# Designing a minibinder against an Azospirillum DUF2383 protein

The target was a DUF2383 domain-containing protein from Azospirillum.

Target sequence: MTADDTSGGDGAVRQQMARSTRAEAVELVIAAYDSLSEQRRITFHIAQAQDFTVLAELILKDPKARRRPTQLGHAAMVQDSARYHMERALGLAQDEITVLRELFRSTLDQLAQAQIAVGFYSRHAHQLEVLLREQTEVDVRDAMGRA

Starting binder sequence: DDDDFDDKDLLEDFIEWLEDLENGDGKTGSSKEAIEFLARIIDKDESDDDLQIIILLKELINFIRLLRQDNADNPELAEKLFRFIKESFPSLAS

Co-folded model of the target and the binder:
């Protein structure tokens, strides 16, 4: 029995406390989740999935629980929560991989453009070297004509 | 043998775990006490609404662990989470 030492009206009082506590808990969950980096959000979801899996196993290992439909329902809801967190962790991890793939592709494009520029300037420098050599040959020929 | 566990002893173990998490350096890599406490509450509760509150409390507990893991990225938020948990279970506060 989880009832307080106060009796009478426990259902109504518990229901009022549950609604108020849930609203405040949701606000705190949102604030805490928003304060986490993406890596910590993934870690949170993995931890939740692991903990709810263990919780469901504990409920189902109790022989009395397996004979009570409400306890089987509780275990199923806890398993659904574990699955939700596994799916959230996977989704966030896949989003991060997508971001990293786009950064990698952008970096490769920048490298390719840099390689093209190096090739252009190398050819231009070579052309200038050839022109300088040709001008030197003209200067030598010109000097020999004076001789 | 684990069926005759006193609920007062389980609550005291859970409170000690919370205080260790609040005050210590968080050498509690295990959530065992919190999970066992929640399992006992679920075993004694016949209402699905209470189950959803218990699930939300487990979320808050893991947030506290994460916020404390790097020695206070957000100590004021962690304190709010501890206070909320203690106030949500008046027997925890006493």
């Amino acid at each position: 029995m989880t009832a307080d030492d106060t009796s009478g009206g426990d259902g109504a009082v518990r229901q009022q406390m549950a609604r108020s506590t849930r609203a405040e808990a949701v606000e705190l969950v949102i604030a805490a989740y928003d304060s986490l980096s993406e890596q910590r959000r993934i870690t949170f979801h993995i931890a939740q999935a692991q903990d709810f899996t263990v919780l469901a196993e504990l409920i189902l290992k109790d022989p009395k629980a397996r004979r009570r439909p409400t306890q089987l329902g509780h275990a199923a809801m806890v398993q659904d929560s574990a699955r939700y967190h596994m799916e959230r962790a996977l989704g966030l991890a896949q989003d991060e991989i997508t971001v990293l793939r786009e950064l990698f592709r952008s970096t490769l494009d920048q490298l390719a453009q840099a390689q093209i520029a190096v090739g252009f300037y190398s050819r231009h420098a070579h052309q200038l070297e050839v022109l300088l050599r040709e001008q030197t040959e003209v200067d030598v020929r010109d000097a020999m004509g004076r001789a | 043998d684990d069926d005759d566990f006193d609920d007062k002893d389980l609550l005291e173990d859970f409170i000690e775990w919370l205080e260790d998490l609040e005050n210590g350096d968080g050498k509690t890599g295990s959530s065992k006490e919190a999970i066992e406490f929640l399992a006992r509450i679920i075993d004694k509760d016949e209402s699905d609404d209470d189950l959803q509150i218990i699930i939300l409390l487990k979320e808050l507990i893991n947030f506290i662990r994460l916020l404390r893991q790097d020695n206070a990225d957000n100590p004021e938020l962690a304190e709010k989470l501890f206070r909320f948990i203690k106030e949500s279970f008046p027997s925890l506060a006493s």

All structures and outcomes here were computed rather than measured, with each effect on binding judged from a predicted complex and the score of its interface.

## The binder's loop and outer helices

Step 1 made the substitution D45E, which was predicted to be neutral. Binder Asp45 lay in the loop between helices 2 and 3, where it only grazed target Gln71 and His74. Glutamate kept the negative charge and added one methylene group, but came no more firmly into contact. Small shifts elsewhere included a new contact between binder Leu56 and target Val26. The starting design remained the parent, the best design so far and the basis for the next substitution.

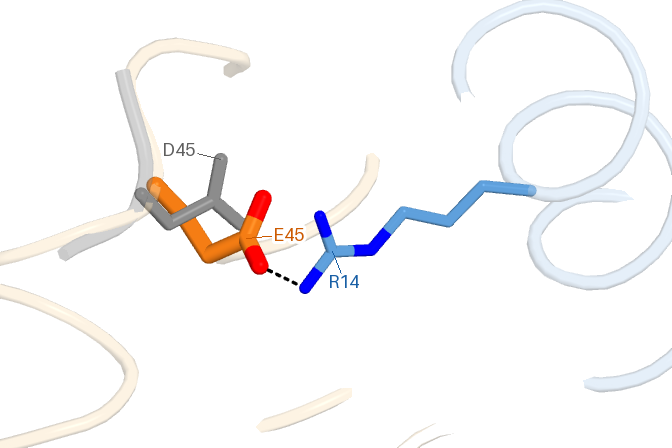
D45E is shown with the old side chain in gray, the new one in orange and target Arg14 in blue. These views use one predicted model apiece and draw its polar contacts as dashes; some don't hold up in repeat predictions, and the text doesn't count them.

In step 2, F84E gave a poorer predicted binder and was dropped. Phe84, on binder helix 4, had rested against target Thr21, Glu24, Ala25 and Leu28. With glutamate there, the binder could not be placed on the target with confidence. The likely cause was the loss of a broad nonpolar ring, perhaps compounded by bringing a negative charge close to target Glu24.

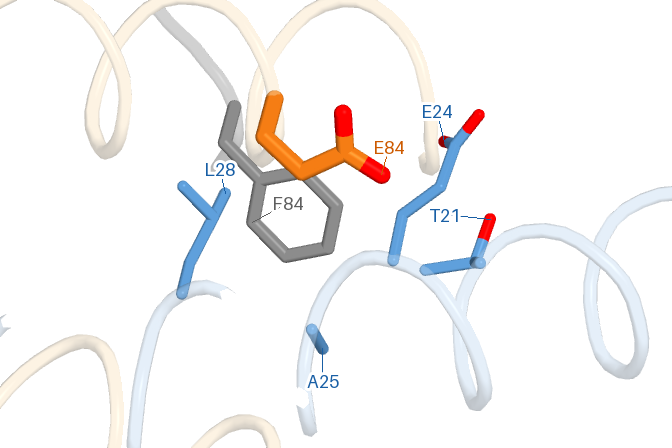
F84E is shown with target Thr21, Glu24, Ala25 and Leu28.

Step 3 tested D7T, and the calculation disfavored it. Asp7, in binder helix 1, had no consistent contact with the target, yet the threonine variant lacked a reliable binding pose. The contacts did not explain this result. An effect on the binder's own helix was possible, since a side chain branched at its beta carbon tends to suit helices poorly. Asp7 was kept.

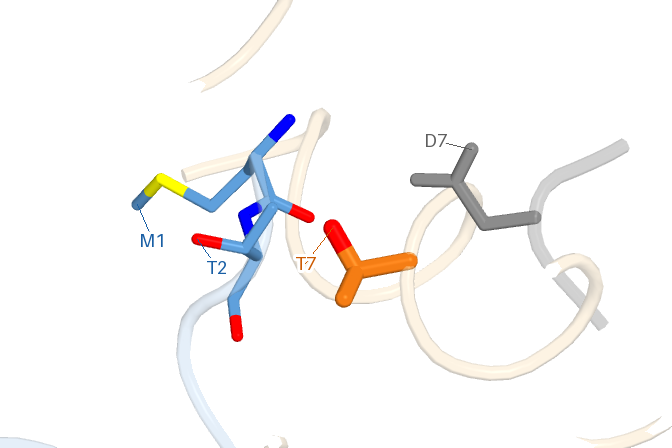
D7T is shown near target Met1 and Thr2, with the variant laid onto the earlier design's pose.

## Helix 3 and the end of helix 4

The substitution in step 4, L60F, was inferior by the score and was not carried forward. Leu60, on binder helix 3, had packed against target Leu28 and Val29. Phenylalanine preserved the nonpolar character but left the complex without a dependable pose. Its rigid, larger ring may not have fitted where leucine did: matching the chemistry of a surface does not guarantee matching its shape.

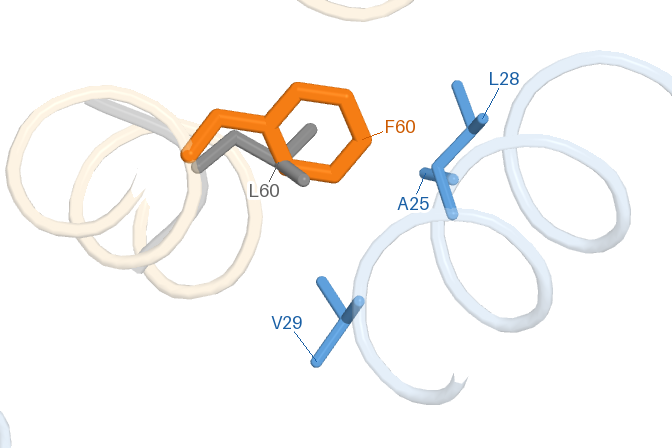
L60F is shown with target Ala25, Leu28 and Val29.

In step 5, P90A gave a better predicted binder and became the parent. Position 90 lay in binder helix 4, and neither proline nor alanine made steady contact with the target. The gains appeared on helix 3: binder Asp49 formed a salt bridge with target Arg22, binder Leu56 reached target Val26, and binder Glu59 hydrogen-bonded to target His85. Proline lacks the backbone NH used in helical hydrogen bonds, whereas alanine favors helices. The substitution may therefore have steadied the binder's fold and helped the interface indirectly.

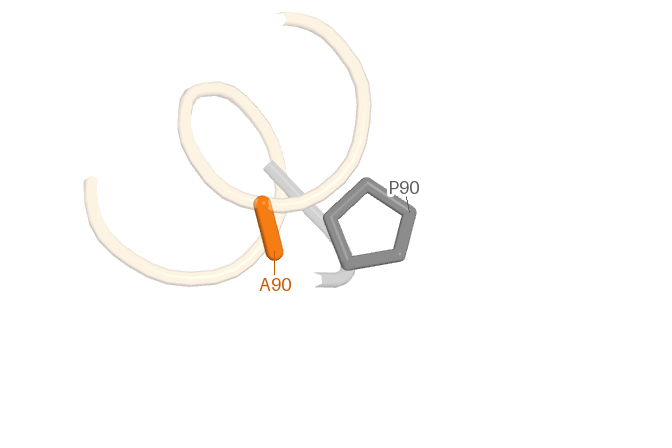
P90A is shown with the old binder laid onto the new pose and no target residue close enough to draw.

Step 6 introduced L51R, which was predicted to be deleterious. Binder Leu51, near the start of helix 3, had packed against target His74 and Met77. Arginine still touched His74 and added a hydrogen bond to it, but no longer reached Met77. The new polar bond apparently did not make up for the lost nonpolar packing, and leucine stayed.

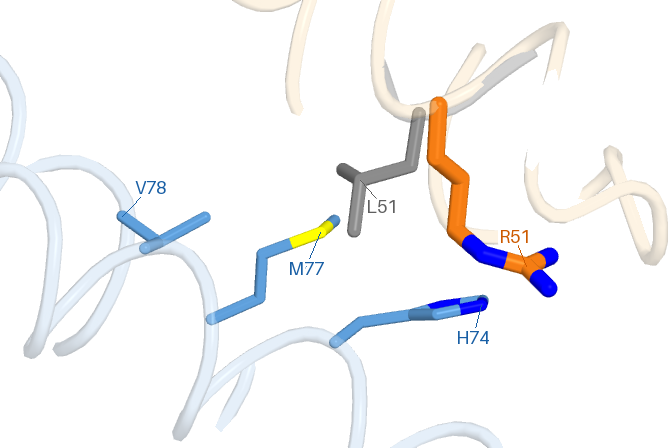
L51R is shown with target His74, Met77 and Val78.

In step 7, F63W was strongly disfavored by the calculation. Binder Phe63, on helix 3, had occupied a hydrophobic pocket lined by target Val29, Ala32, Tyr33, Leu36 and Phe44. No trustworthy arrangement of the complex emerged with tryptophan. Its fused rings were probably too bulky for this enclosed site, and the parent was retained.

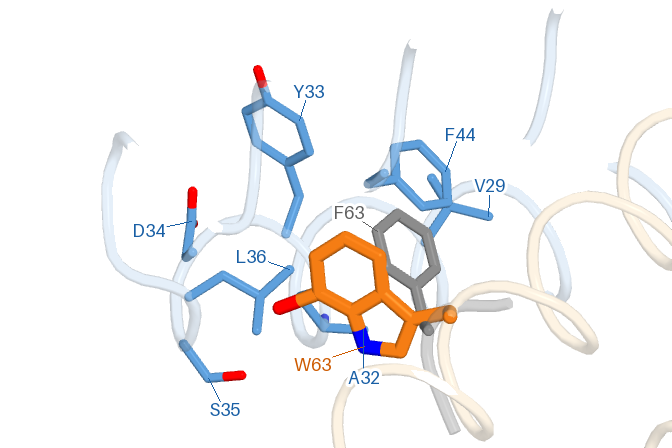
F63W is shown with target residues including Val29, Ala32, Tyr33, Leu36 and Phe44.

Step 8 applied L60F to the parent that now carried Ala90, and the result was a much poorer predicted binder. As before, exchanging the leucine that lay against target Leu28 and Val29 left the pose uncertain. The same outcome on both backgrounds strengthened the inference that this site had little room for an aromatic ring. Leu60 was kept.

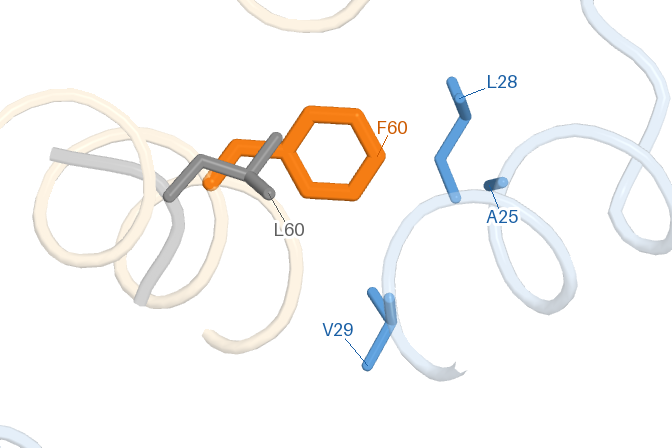
L60F is shown on the Ala90 parent with target Ala25, Leu28 and Val29.

## Charged side chains along the interface

Step 9 made E36K, which the calculation neither favored nor disfavored. Binder Glu36, on helix 2, only brushed target Leu58, and lysine did the same. Even a reversal of charge mattered little, presumably because the side chain was peripheral and had no charged partner on the target. The parent did not change.

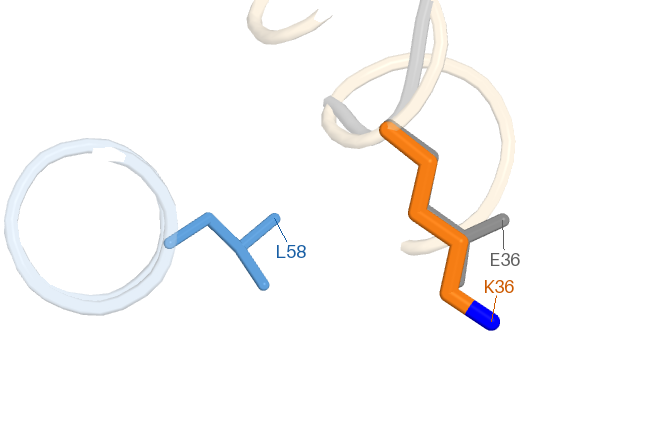
E36K is shown with target Leu58.

In step 10, K58R was inferior by the score and was set aside. Binder Lys58, on helix 3, had packed against target Asp51 and Phe52 and formed a salt bridge with that aspartate. Arginine preserved these interactions, although binder Ile53 lost its contact with target Thr21. The local contacts offered no clear explanation. The broader guanidinium group may have shifted the helix a little, so even a substitution that conserved charge could not be assumed harmless.

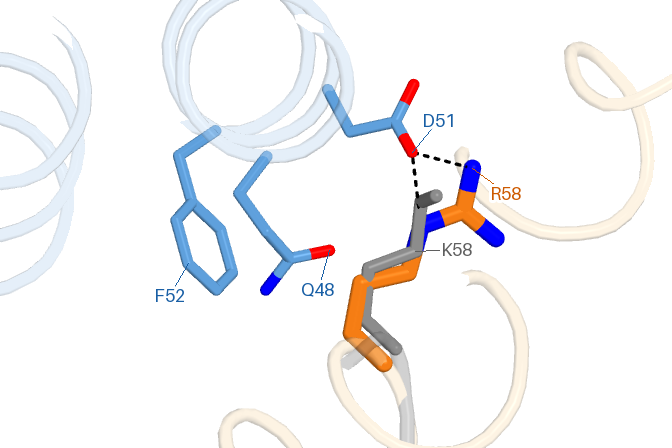
K58R is shown with target Gln48, Asp51 and Phe52.

The substitution in step 11, K80R, was predicted to be neutral. Binder Lys80, on helix 4, had leaned on target Leu28, while arginine made only a glancing contact. That the contact could loosen without evident cost suggested that it contributed little. The same lysine-to-arginine exchange thus fared differently at positions 58 and 80. The parent kept Lys80.

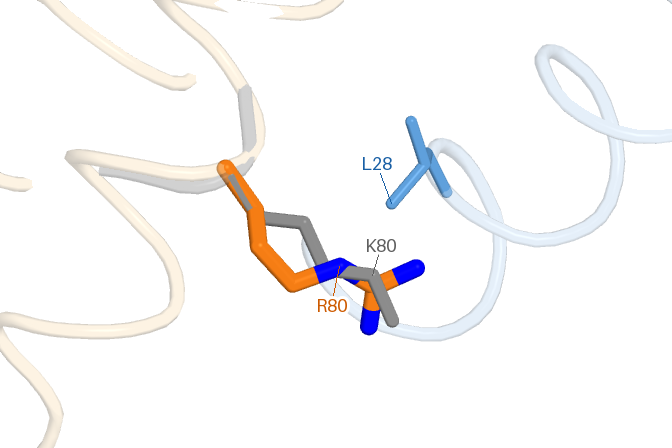
K80R is shown with target Leu28.

## The target helix from Thr21 to Tyr33

Step 12 applied F84E to the current parent, and it was predicted to be strongly deleterious. Removing the binder's ring from target Thr21, Glu24, Ala25 and Leu28 again left no credible docked pose. Whatever Ala90 contributed, it did not compensate for a charged group on this patch, and Phe84 stayed.

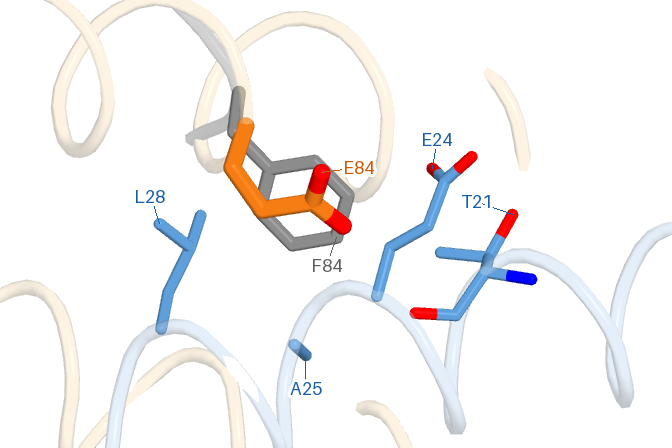
F84E is shown on the Ala90 parent with target Thr21, Glu24, Ala25 and Leu28.

In step 13, L56E was far inferior by the score and was discarded. Binder Leu56, on helix 3, had covered target Ala25 and Val26, and the glutamate variant could not be positioned reliably. These small nonpolar side chains offer a carboxylate nothing to replace the water it sheds on burial. That cost, together with the lost packing, probably outweighed any attraction to nearby target Arg22.

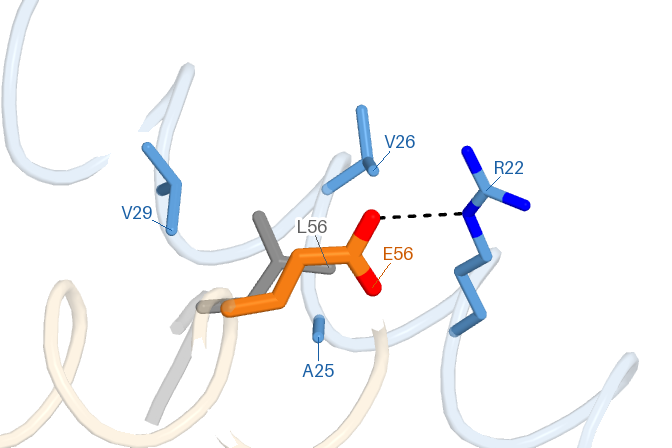
L56E is shown with target Arg22, Ala25, Val26 and Val29.

Step 14 tested F63L, which gave a much better predicted binder and became the parent. Leucine touched the same target residues as phenylalanine had: Val29, Ala32, Tyr33, Leu36 and Phe44. Around it, binder Leu67 gained packing against target Ala32 and Leu36, and binder Glu59 gained a hydrogen bond to target Gln48. The smaller, more flexible side chain plausibly let helix 3 settle closer, bringing its neighbors into contact. Together with the tryptophan result, this suggested that phenylalanine had already been somewhat large for the pocket.

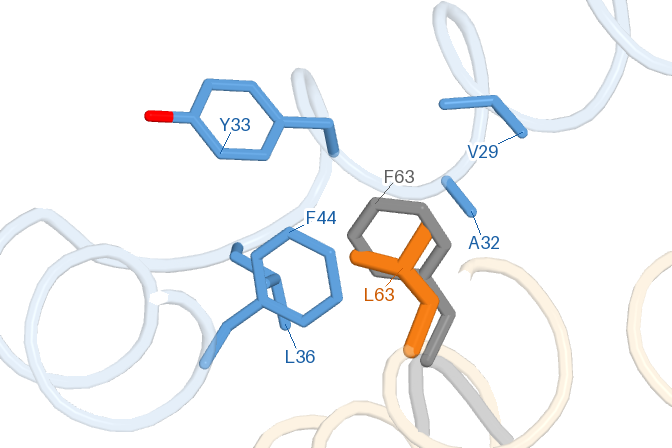
F63L is shown with target Val29, Ala32, Tyr33, Leu36 and Phe44.

## Around target Phe44 and His74

In step 15, E59L was strongly disfavored by the calculation. Binder Glu59, on helix 3, had packed against target Phe44 and Phe52 while hydrogen-bonding to target Gln48 and His85. Leucine packed against target Val29, Phe44 and Gln48 but could form neither hydrogen bond. Contacts also shifted elsewhere, including the loss of the bond from binder Lys58 to target Gln48. Glutamate seemed to suit this mixed site because its methylene groups could lie against aromatic rings while its carboxylate found polar partners. It was retained.

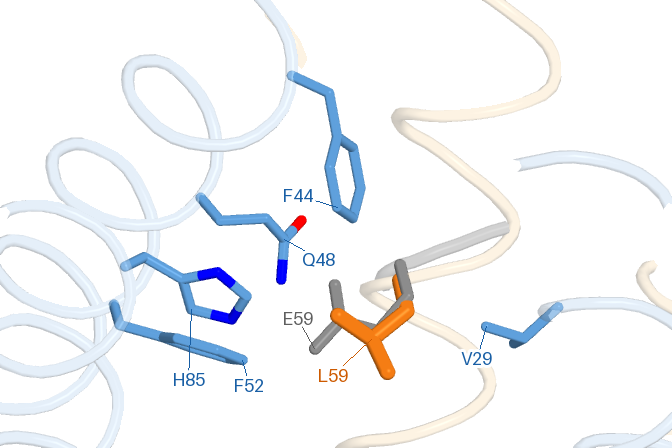
E59L is shown with target Val29, Phe44, Gln48, Phe52 and His85.

Step 16 made D45Q, which was about level with the parent by the score. Like aspartate, glutamine in this binder loop only skimmed target Gln71 and His74, with an added light touch on Thr70. Binder Asp48 lost its hydrogen bond to target His74 without apparent penalty. With both glutamate and glutamine tolerated, position 45 appeared to need neither an exact length nor a charge. The parent was unchanged.

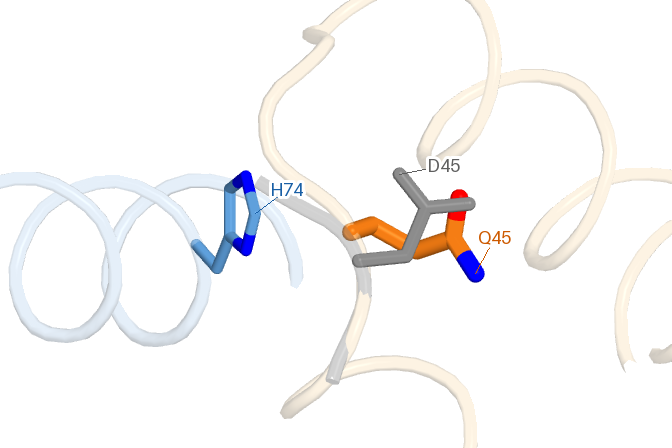
D45Q is shown with target His74.

In step 17, L63K was predicted to be strongly deleterious and was not adopted. Lysine kept the binder's packing against target Ala32, Tyr33 and Phe44 and hydrogen-bonded to the backbone of target Val29. However, it lost leucine's packing against Val29 and Leu36, and binder Glu59 no longer bonded to target Gln48. A backbone hydrogen bond was probably poor compensation for placing a charge in a hydrophobic pocket. The variants at position 63 together pointed to a side chain that was both nonpolar and moderate in size.

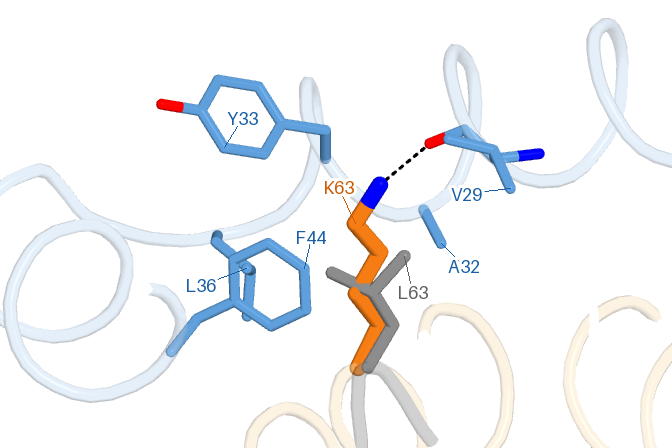
L63K is shown with target Val29, Ala32, Tyr33, Leu36 and Phe44.

## The complex as a whole

The best design overall carried P90A and F63L. It was a much better predicted binder than the starting design, and its interface was modelled with confidence.

Final binder sequence: DDDDFDDKDLLEDFIEWLEDLENGDGKTGSSKEAIEFLARIIDKDESDDDLQIIILLKELINLIRLLRQDNADNPELAEKLFRFIKESFASLAS

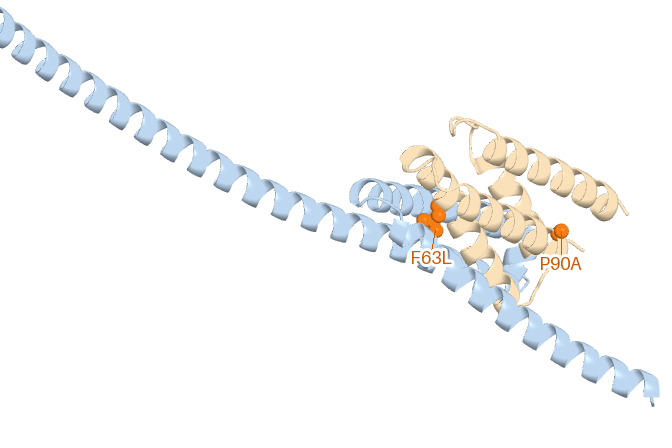
The whole final complex is shown with the target in pale blue, the binder in pale orange and the side chains that differ from the start as orange spheres.

Binder helix 3 carried most of the modelled interface. The predictions favored leucine at position 63, in the pocket of target Val29, Ala32, Tyr33, Leu36 and Phe44. They also favored keeping binder Leu56 over target Ala25 and Val26, Leu60 against target Leu28 and Val29, and Leu51 against target His74 and Met77. On helix 4, they preferred Phe84 for covering the target from Thr21 to Leu28, and alanine over proline at position 90, away from the interface.

Polar side chains were favored where the target supplied partners: binder Glu59 for target Gln48 and His85, and binder Lys58 for target Asp51. Binder Ile35 and Ile42 also packed around target Leu55, and binder Asp49 and Asp70 paired with target Arg22 and Arg40, respectively, but their importance was untested. Binder positions 36, 45 and 80 tolerated the polar substitutions tried.

The predictions argued against charges at binder positions 51, 56, 63 and 84, aromatic bulk at 60 and 63, leucine at 59, arginine at 58 and, for unclear reasons, threonine at 7. Overall, they favored nonpolar side chains sized to the target's hydrophobic surface, with polar groups placed where they could be paired.